The target is a DUF86 domain-containing protein, a member of a family first catalogued before its function was known; the chain used here may be one domain of a longer protein. Its sequence is: MRRSDLDFLLDIKTECEVIIRHTGNKSFQEFFENELLSRAIERSLEIIGKASKSVSELMKKEHSKIEWKKIAGLRDVIIHQYFGVDYDLIWDVIHNKVPDLYDQIIKILKAKT

The binder is a nanobody of 117 residues, a single antibody domain that meets its target mainly through three loops, CDR1, CDR2 and CDR3. The starting sequence is: EVQLVESGGGLVQPGGSLRLSCVGSGRNFNTYDVGWYRQAPGQEPEFLARINIIGETSYADSVKGRFTISRDLAKSTVYLQMDYLKPEDTAVYYCNAQRYSDSPEAWGQGTQVTVSS

The two are predicted to dock like this:
Amino acid sequence: MRRSDLDFLLDIKTECEVIIRHTGNKSFQEFFENELLSRAIERSLEIIGKASKSVSELMKKEHSKIEWKKIAGLRDVIIHQYFGVDYDLIWDVIHNKVPDLYDQIIKILKAKT
Amino acid sequence: EVQLVESGGGLVQPGGSLRLSCVGSGRNFNTYDVGWYRQAPGQEPEFLARINIIGETSYADSVKGRFTISRDLAKSTVYLQMDYLKPEDTAVYYCNAQRYSDSPEAWGQGTQVTVSS
Repeated sequence: MRRSDLDFLLDIKTECEVIIRHTGNKSFQEFFENELLSRAIERSLEIIGKASKSVSELMKKEHSKIEWKKIAGLRDVIIHQYFGVDYDLIWDVIHNKVPDLYDQIIKILKAKT
Repeated sequence: EVQLVESGGGLVQPGGSLRLSCVGSGRNFNTYDVGWYRQAPGQEPEFLARINIIGETSYADSVKGRFTISRDLAKSTVYLQMDYLKPEDTAVYYCNAQRYSDSPEAWGQGTQVTVSS
């Protein structure tokens, strides 16, 4: 595994943990009404997206179960310039997509150590 | 759909220990929050402990310090280590899996724990 790929995978792991830690005990209404949390998630999704885009093509081919291109664009799909946050989609992403991604990332990291 | 199988229950003397196992199967079981509950006859289910994919745990006050929840993601298994068991701990123990707090729950069949001299 390339050293730069390791750094990108660790960034994804860290940001997934931030999202999971701070959303796991929230109701939809608590999440919907919390502007500070929403902005933190936007930042975490941006970091995840940038790191996912930067992972080598070899790593992406070796781990094609991960939807690398979709992950790279998640923030832009959820956060619209004109329509604001798509709360139904962000709820699905933080509770379904992010945990799935986290599981795949820790499997990669364990296999390479 | 996720399926759960508990094991490790049995008869133990007061002060003894047991380790319960909850083996999960199904798509993406590792991403589920997994908890342990117990129910004595004629009583409501009681929450005991929960663990998420990143290893964060929570415990009911009644078992904190005596019970330890842990998770082996490679084996798709969640454990409940129960120490210093008391007769009051006698119940059927269930594991439970849930993606998030309002999502559908999956339950195991239960395993009996009996603490008696």

Residues are numbered sequentially along each chain, not by an antibody scheme. The structures described here were all computed, and every effect on binding is a plausible estimate from a structure prediction model; nothing was measured.

The site lies almost entirely on helices of the target. One part offers E17, I20 and R21, with N25 on a nearby loop; another runs from W91 through H95, N96, P99, D100, Y102 and D103 to I106, K107 and K110. Greasy and aromatic surface thus sits beside both acidic and basic groups. In the starting model, CDR1 of the binder placed N30 against the target's D103 and T31 against P99 and D100. CDR2 set I53 and I54 on a patch containing I20 and Y102, while E56 paired with R21. In CDR3, R99 hydrogen-bonded to N96, and Y100 lay against W91 and H95.

The first design carried two substitutions, T31S in CDR1 and E56Q in CDR2. In the parent sequence, T31 touched the target's P99 and D100, and E56 formed a salt bridge with R21. For T31S with E56Q, the model expected binding to fall. Neither new side chain was placed reliably, and because the two changes came together, the loss cannot be assigned to either. The parent sequence was kept.

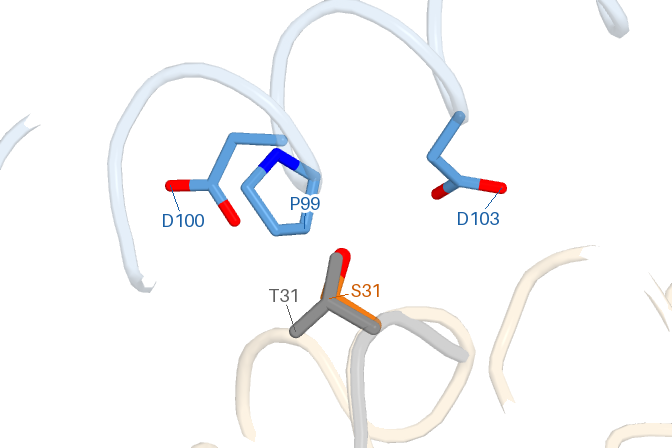
Close-up of T31S, with the new side chain (orange) laid onto the earlier pose beside the old one (gray) and the target's P99, D100 and D103 (blue). In every panel, a dashed line is a polar contact in that particular model; only those that persist from model to model count as bonds in the text.

The next design tested S58N, at the far end of CDR2, where the parent's serine had no steady contact with the target. With S58N, this binder was predicted to hold the target more loosely. The model gave no trustworthy position for the asparagine, and the contacts do not explain the loss. S58 stayed.

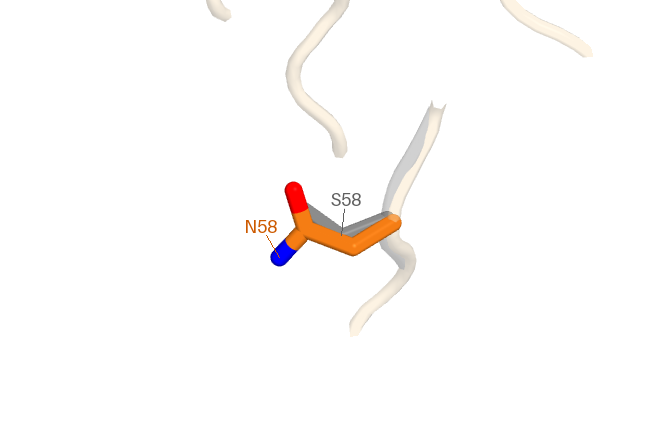
Close-up of S58N, laid onto the earlier pose, with no target residue near enough to be drawn.

The third design paired T31V in CDR1 with S101Q in CDR3. T31 still rested on the target's P99 and D100, while S101 came only marginally close to K26. The T31V and S101Q variant was predicted to gain affinity for the target. V31 kept its contact with P99 but not with D100, and Q101 skirted the loop from G24 to S27. Valine's nonpolar side chain may suit the proline, though the pair leaves each share unknown. Both substitutions entered the parent sequence.

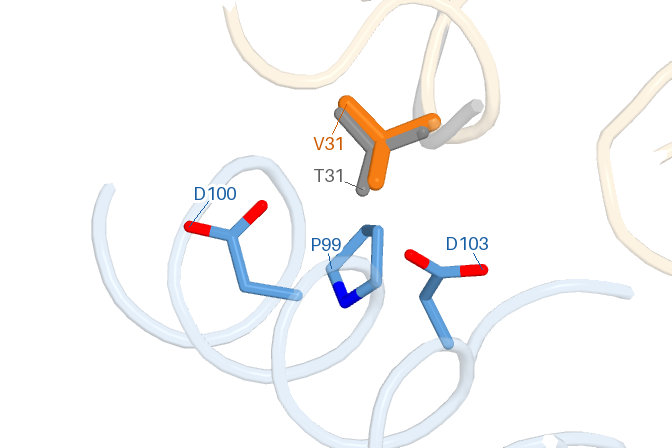
Close-up of T31V near the target's P99, D100 and D103.

E56Q was then made alone, on the parent now carrying V31 and Q101. The glutamate it replaced held the target's R21 through a salt bridge. For E56Q, the model expected binding to rise. The glutamine side chain hydrogen-bonded to the backbone of R21 and still lay against that residue, while V31 gained contact with D103. An uncharged polar group apparently serves here, so the formal charge pairing seems dispensable. Q56 was carried forward.

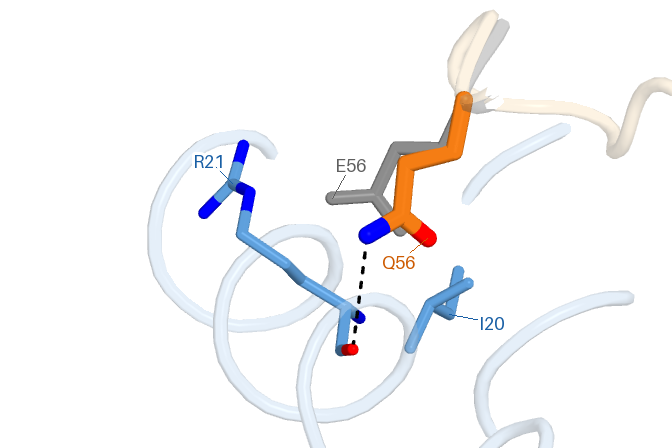
Close-up of E56Q beside the target's I20 and R21.

Y100G removed the whole side chain of a CDR3 tyrosine that had been resting on the target's W91 and H95. With Y100G, this binder was predicted to hold the target much more loosely. The model no longer placed this position with any certainty. Glycine has no ring to set against those two aromatic residues, which probably accounts for much of the drop. The parent sequence retained Y100.

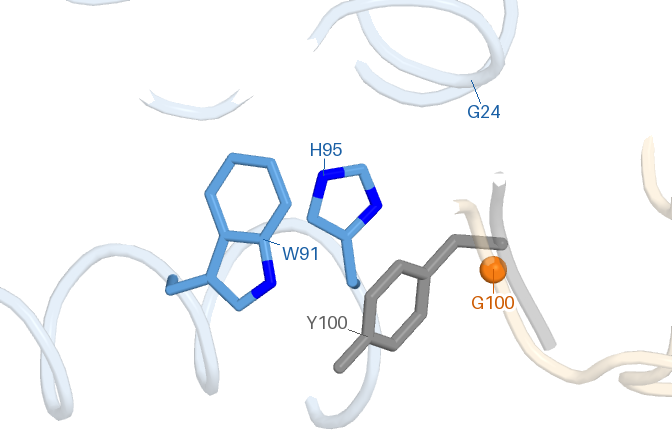
Close-up of Y100G, laid onto the earlier pose, with the target's G24, W91 and H95.

Another design joined V31S in CDR1 to Q56D in CDR2. V31 had been touching the target's P99 and D103, and Q56 had been bonded to the backbone of R21. The variant was predicted to lose a great deal of affinity for the target. Neither replacement settled into a dependable position. Aspartate is shorter than glutamine and may not reach R21 in the same way, but the pair does not show which change did the harm. V31 and Q56 remained.

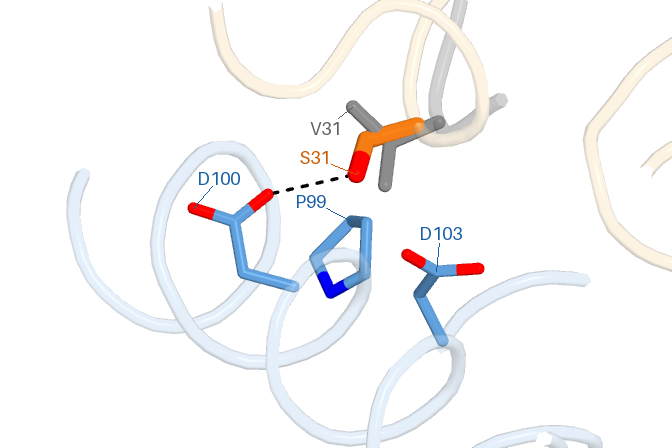
Close-up of V31S with the target's P99, D100 and D103.

N28R and I54L came next. N28, in CDR1, had only brushed the target's D100, whereas I54, in CDR2, was settled among E17, I20, R21 and Y102. For this pair, the model expected binding to fall. L54 kept all of its predecessor's neighbors, and R28 gained a salt bridge with D100 and a hydrogen bond to N96. Elsewhere, however, R99 lost its own salt bridge with D100, Q56 its bond to the backbone of R21, and V31 its contact with D103. The new arginine may have competed with R99 for the same acid. Neither substitution was adopted.

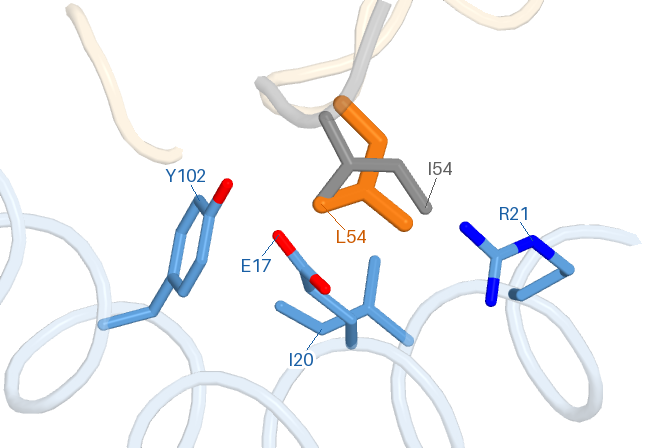
Close-up of I54L among the target's E17, I20, R21 and Y102.

I53V trimmed a CDR2 side chain that lay on the target's Y102 and D103. With I53V, this binder was predicted to hold the target more loosely. V53 still met Y102 and now touched I20, but contact with D103 was gone. Valine is one carbon smaller than isoleucine, and that lost bulk may matter even at a site that tolerates a greasy residue. I53 was kept.

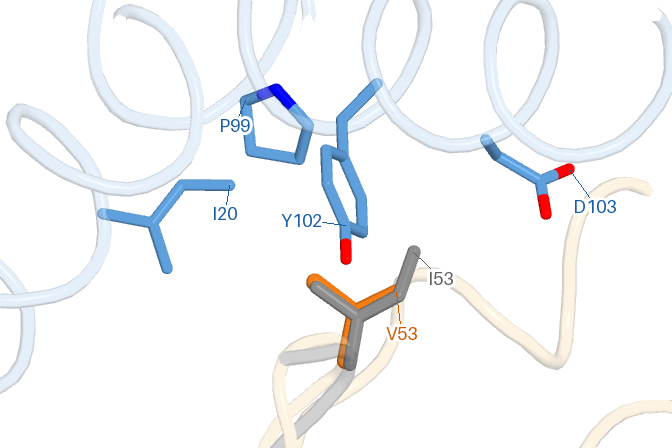
Close-up of I53V with the target's I20, P99, Y102 and D103.

In the following design, N28E accompanied R99W. N28 lay loosely near the target's D100; R99, in CDR3, hydrogen-bonded to N96 and formed a salt bridge with D100. The variant was predicted to lose affinity for the target by a wide margin. Neither new side chain found a reliable place. Tryptophan cannot supply arginine's positive charge, and a glutamate near D100 would set acid against acid; either could have contributed. The parent sequence was unchanged.

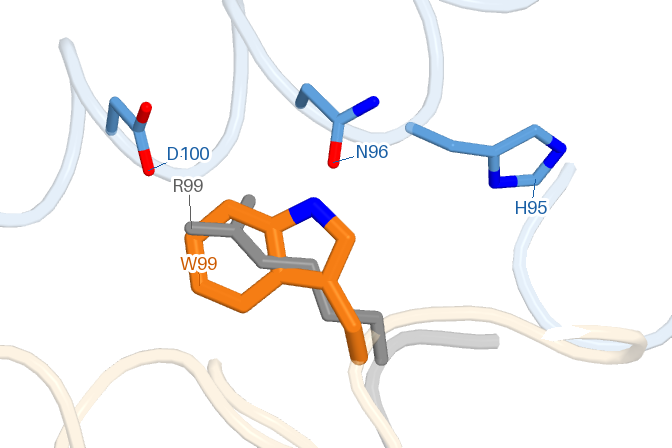
Close-up of R99W, laid onto the earlier pose, with the target's H95, N96 and D100.

I54G stripped the CDR2 side chain that nestled against the target's E17, I20, R21 and Y102. For I54G, the model expected binding to fall sharply. It offered no convincing placement for this position, and the likeliest reason is simple: glycine has no side chain with which to cover the greasy part of that patch. I54 stayed in the parent.

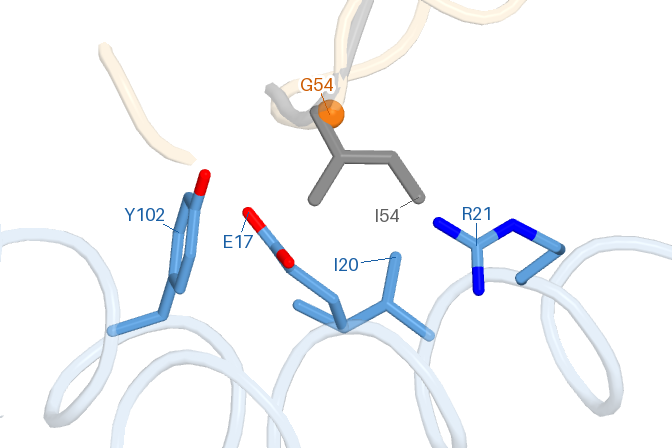
Close-up of I54G, laid onto the earlier pose, with the target's E17, I20, R21 and Y102.

R99I was a single change in CDR3, at the arginine that joined the target's N96 and D100. With R99I, this binder was predicted to hold the target far more loosely. The isoleucine had no settled position in the model. It can neither hydrogen-bond through its side chain nor balance the charge of D100, so the loss is consistent with a need for arginine's polar, positive group. R99 remained.

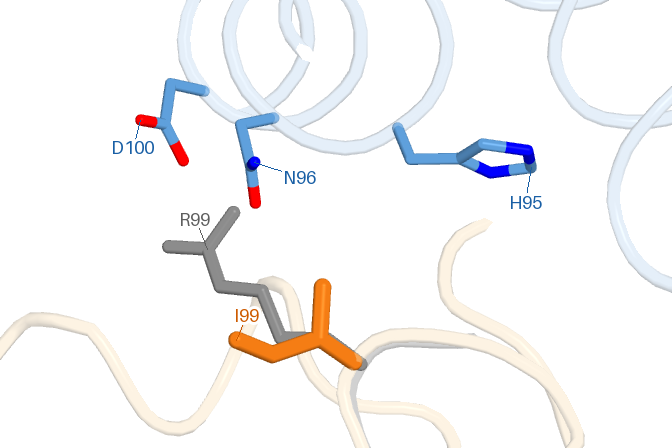
Close-up of R99I, laid onto the earlier pose, with the target's H95, N96 and D100.

V31I and Y100A were combined next, affecting the CDR1 contact with the target's P99 and D103 and the CDR3 contact with W91 and H95. The variant was predicted to lose much of its affinity for the target. Both new side chains were left without a credible position. Alanine lacks the aromatic ring that Y100 set against W91 and H95, a probable part of the loss, though the effect of V31I cannot be separated. The parent kept V31 and Y100.

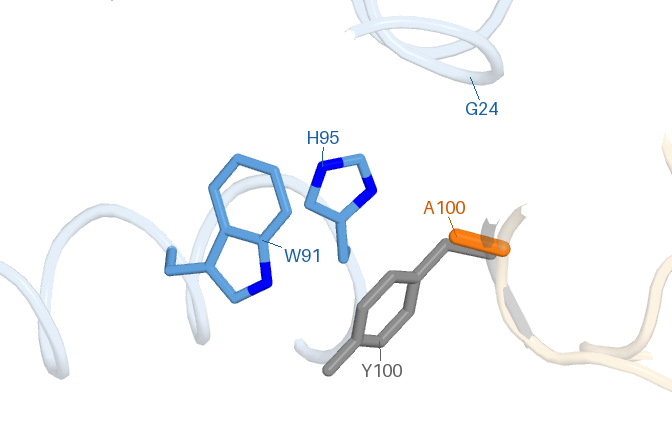
Close-up of Y100A, laid onto the earlier pose, with the target's G24, W91 and H95.

V31I appeared again, now with R99F. The valine met the target's P99 and D103, and the arginine bound N96 and D100. For this combination, the model expected binding to fall steeply. It could not place either residue securely. Phenylalanine is large but uncharged, so it cannot replace the salt bridge with D100; the contribution of I31 is again hidden by the pairing. Neither change was carried forward.

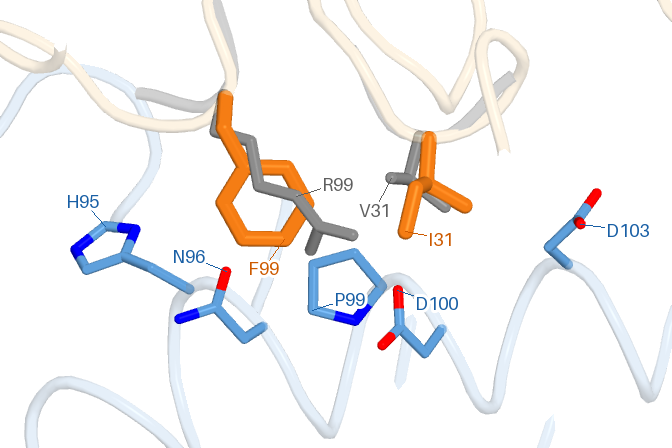
Close-up of V31I and R99F, laid onto the earlier pose, with the target's H95, N96, P99, D100 and D103.

Q56G and R99Q altered both polar anchors at once: Q56, bonded to the backbone of the target's R21, and R99, linked to N96 and D100. With both in place, this binder was predicted to hold the target much more loosely. Neither position was modelled with assurance. Glutamine is polar but has no positive charge for D100, while glycine has no side chain to offer R21. Which loss weighed more is unknown. Q56 and R99 stayed.

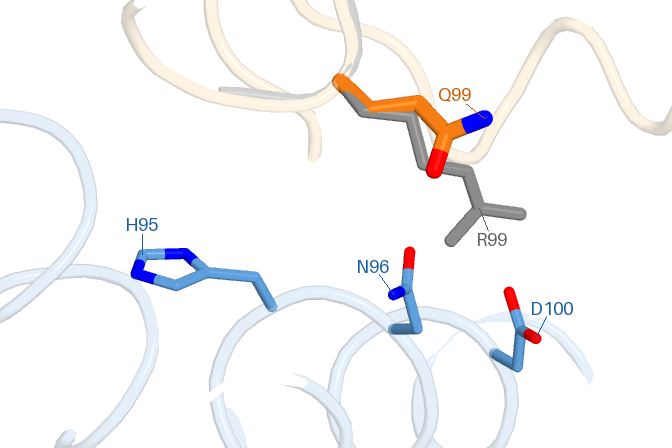
Close-up of R99Q, laid onto the earlier pose, with the target's H95, N96 and D100.

N30Y was joined to Y100N. N30, in CDR1, sat only loosely near the target's D103, while Y100 covered W91 and H95. The variant was predicted to lose affinity for the target heavily. No firm position emerged for either new side chain. Asparagine is polar but not aromatic, which may explain part of the drop; the effect of the tyrosine at position 30 cannot be judged separately. The parent sequence was retained.

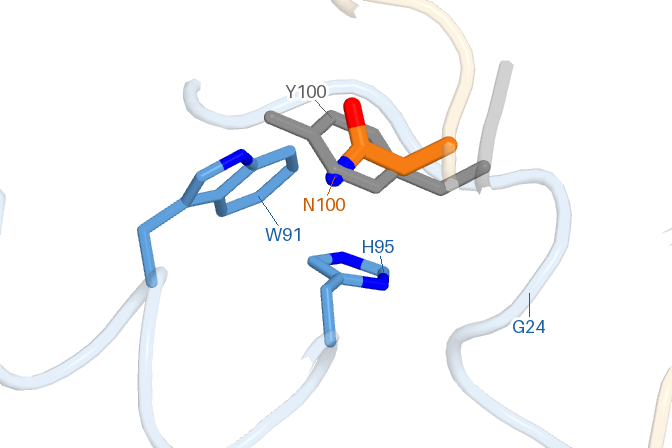
Close-up of Y100N, laid onto the earlier pose, with the target's G24, W91 and H95.

Another design combined V31S with D33S, both in CDR1. V31 rested on the target's P99 and D103; D33 had no steady contact with the target. For V31S with D33S, the model expected binding to rise. The S31 side chain hydrogen-bonded to the backbone of P99 and D100 and to D100 itself. S33 still touched nothing steadily, but N28 now lay against D100, and N30 both bonded to and lay against D103. Removing an acid from a loop that faces two target acids may have helped, although the pair does not isolate that effect. Both serines joined the parent sequence.

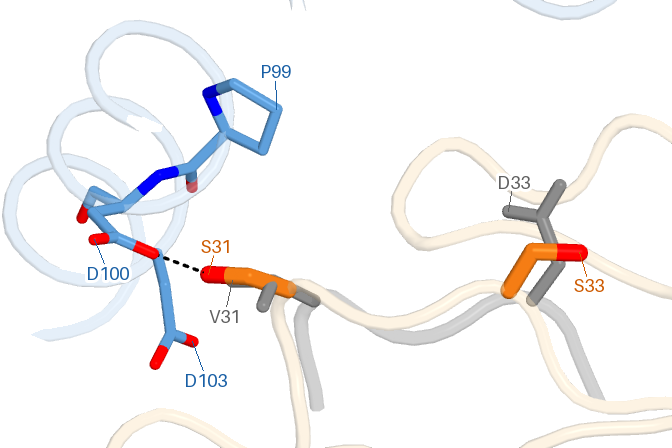
Close-up of V31S and D33S with the target's P99, D100 and D103.

That last design was the overall best, predicted to bind far better than the start, from which it differs by T31S, D33S, E56Q and S101Q: EVQLVESGGGLVQPGGSLRLSCVGSGRNFNSYSVGWYRQAPGQEPEFLARINIIGQTSYADSVKGRFTISRDLAKSTVYLQMDYLKPEDTAVYYCNAQRYQDSPEAWGQGTQVTVSS

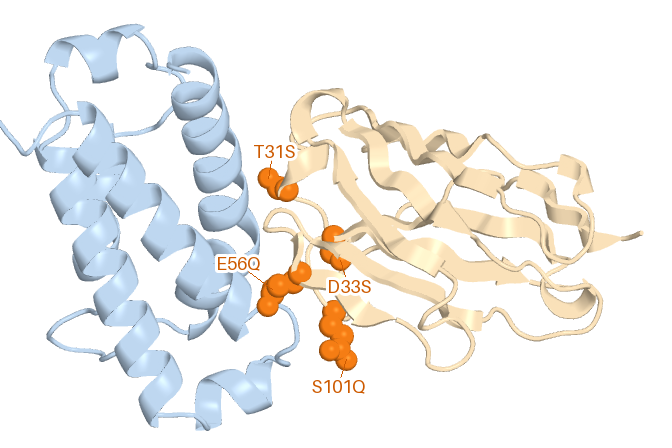
The whole final complex, with the target in pale blue, the binder in pale orange and the side chains that differ from the start as orange spheres.

Taken together, the predictions favor a binder that matches each part of this site with a different chemistry. In CDR3, position 100 calls for an aromatic side chain against the target's W91 and H95: glycine alone was costly, and alanine and asparagine failed in pairs. Position 99 calls for arginine, facing N96 and D100. Isoleucine failed there alone, and tryptophan, phenylalanine and glutamine failed in company, so neither bulk nor polarity appears to replace the positive charge.

In CDR2, positions 53 and 54 want greasy side chains over I20 and Y102. Isoleucine is the favored choice at 53, and position 54 should not be emptied; leucine there was tried only alongside another change and remains unresolved. Position 56 favors glutamine, which reaches the backbone of R21, over glutamate, while aspartate and glycine appeared only in losing pairs.

CDR1 is the most dependent on context. Serine at position 31 accompanied losses in two designs and a gain when D33 also became serine, so it is best considered together with its neighbors. Small polar residues at 28, 30 and 31 suit the acids D100 and D103 in the final model, whereas a charged residue at 28 or a tyrosine at 30 occurred only in weaker combinations. The predictions also advise caution with substitutions away from the contacts, since S58N was unfavorable for no visible reason.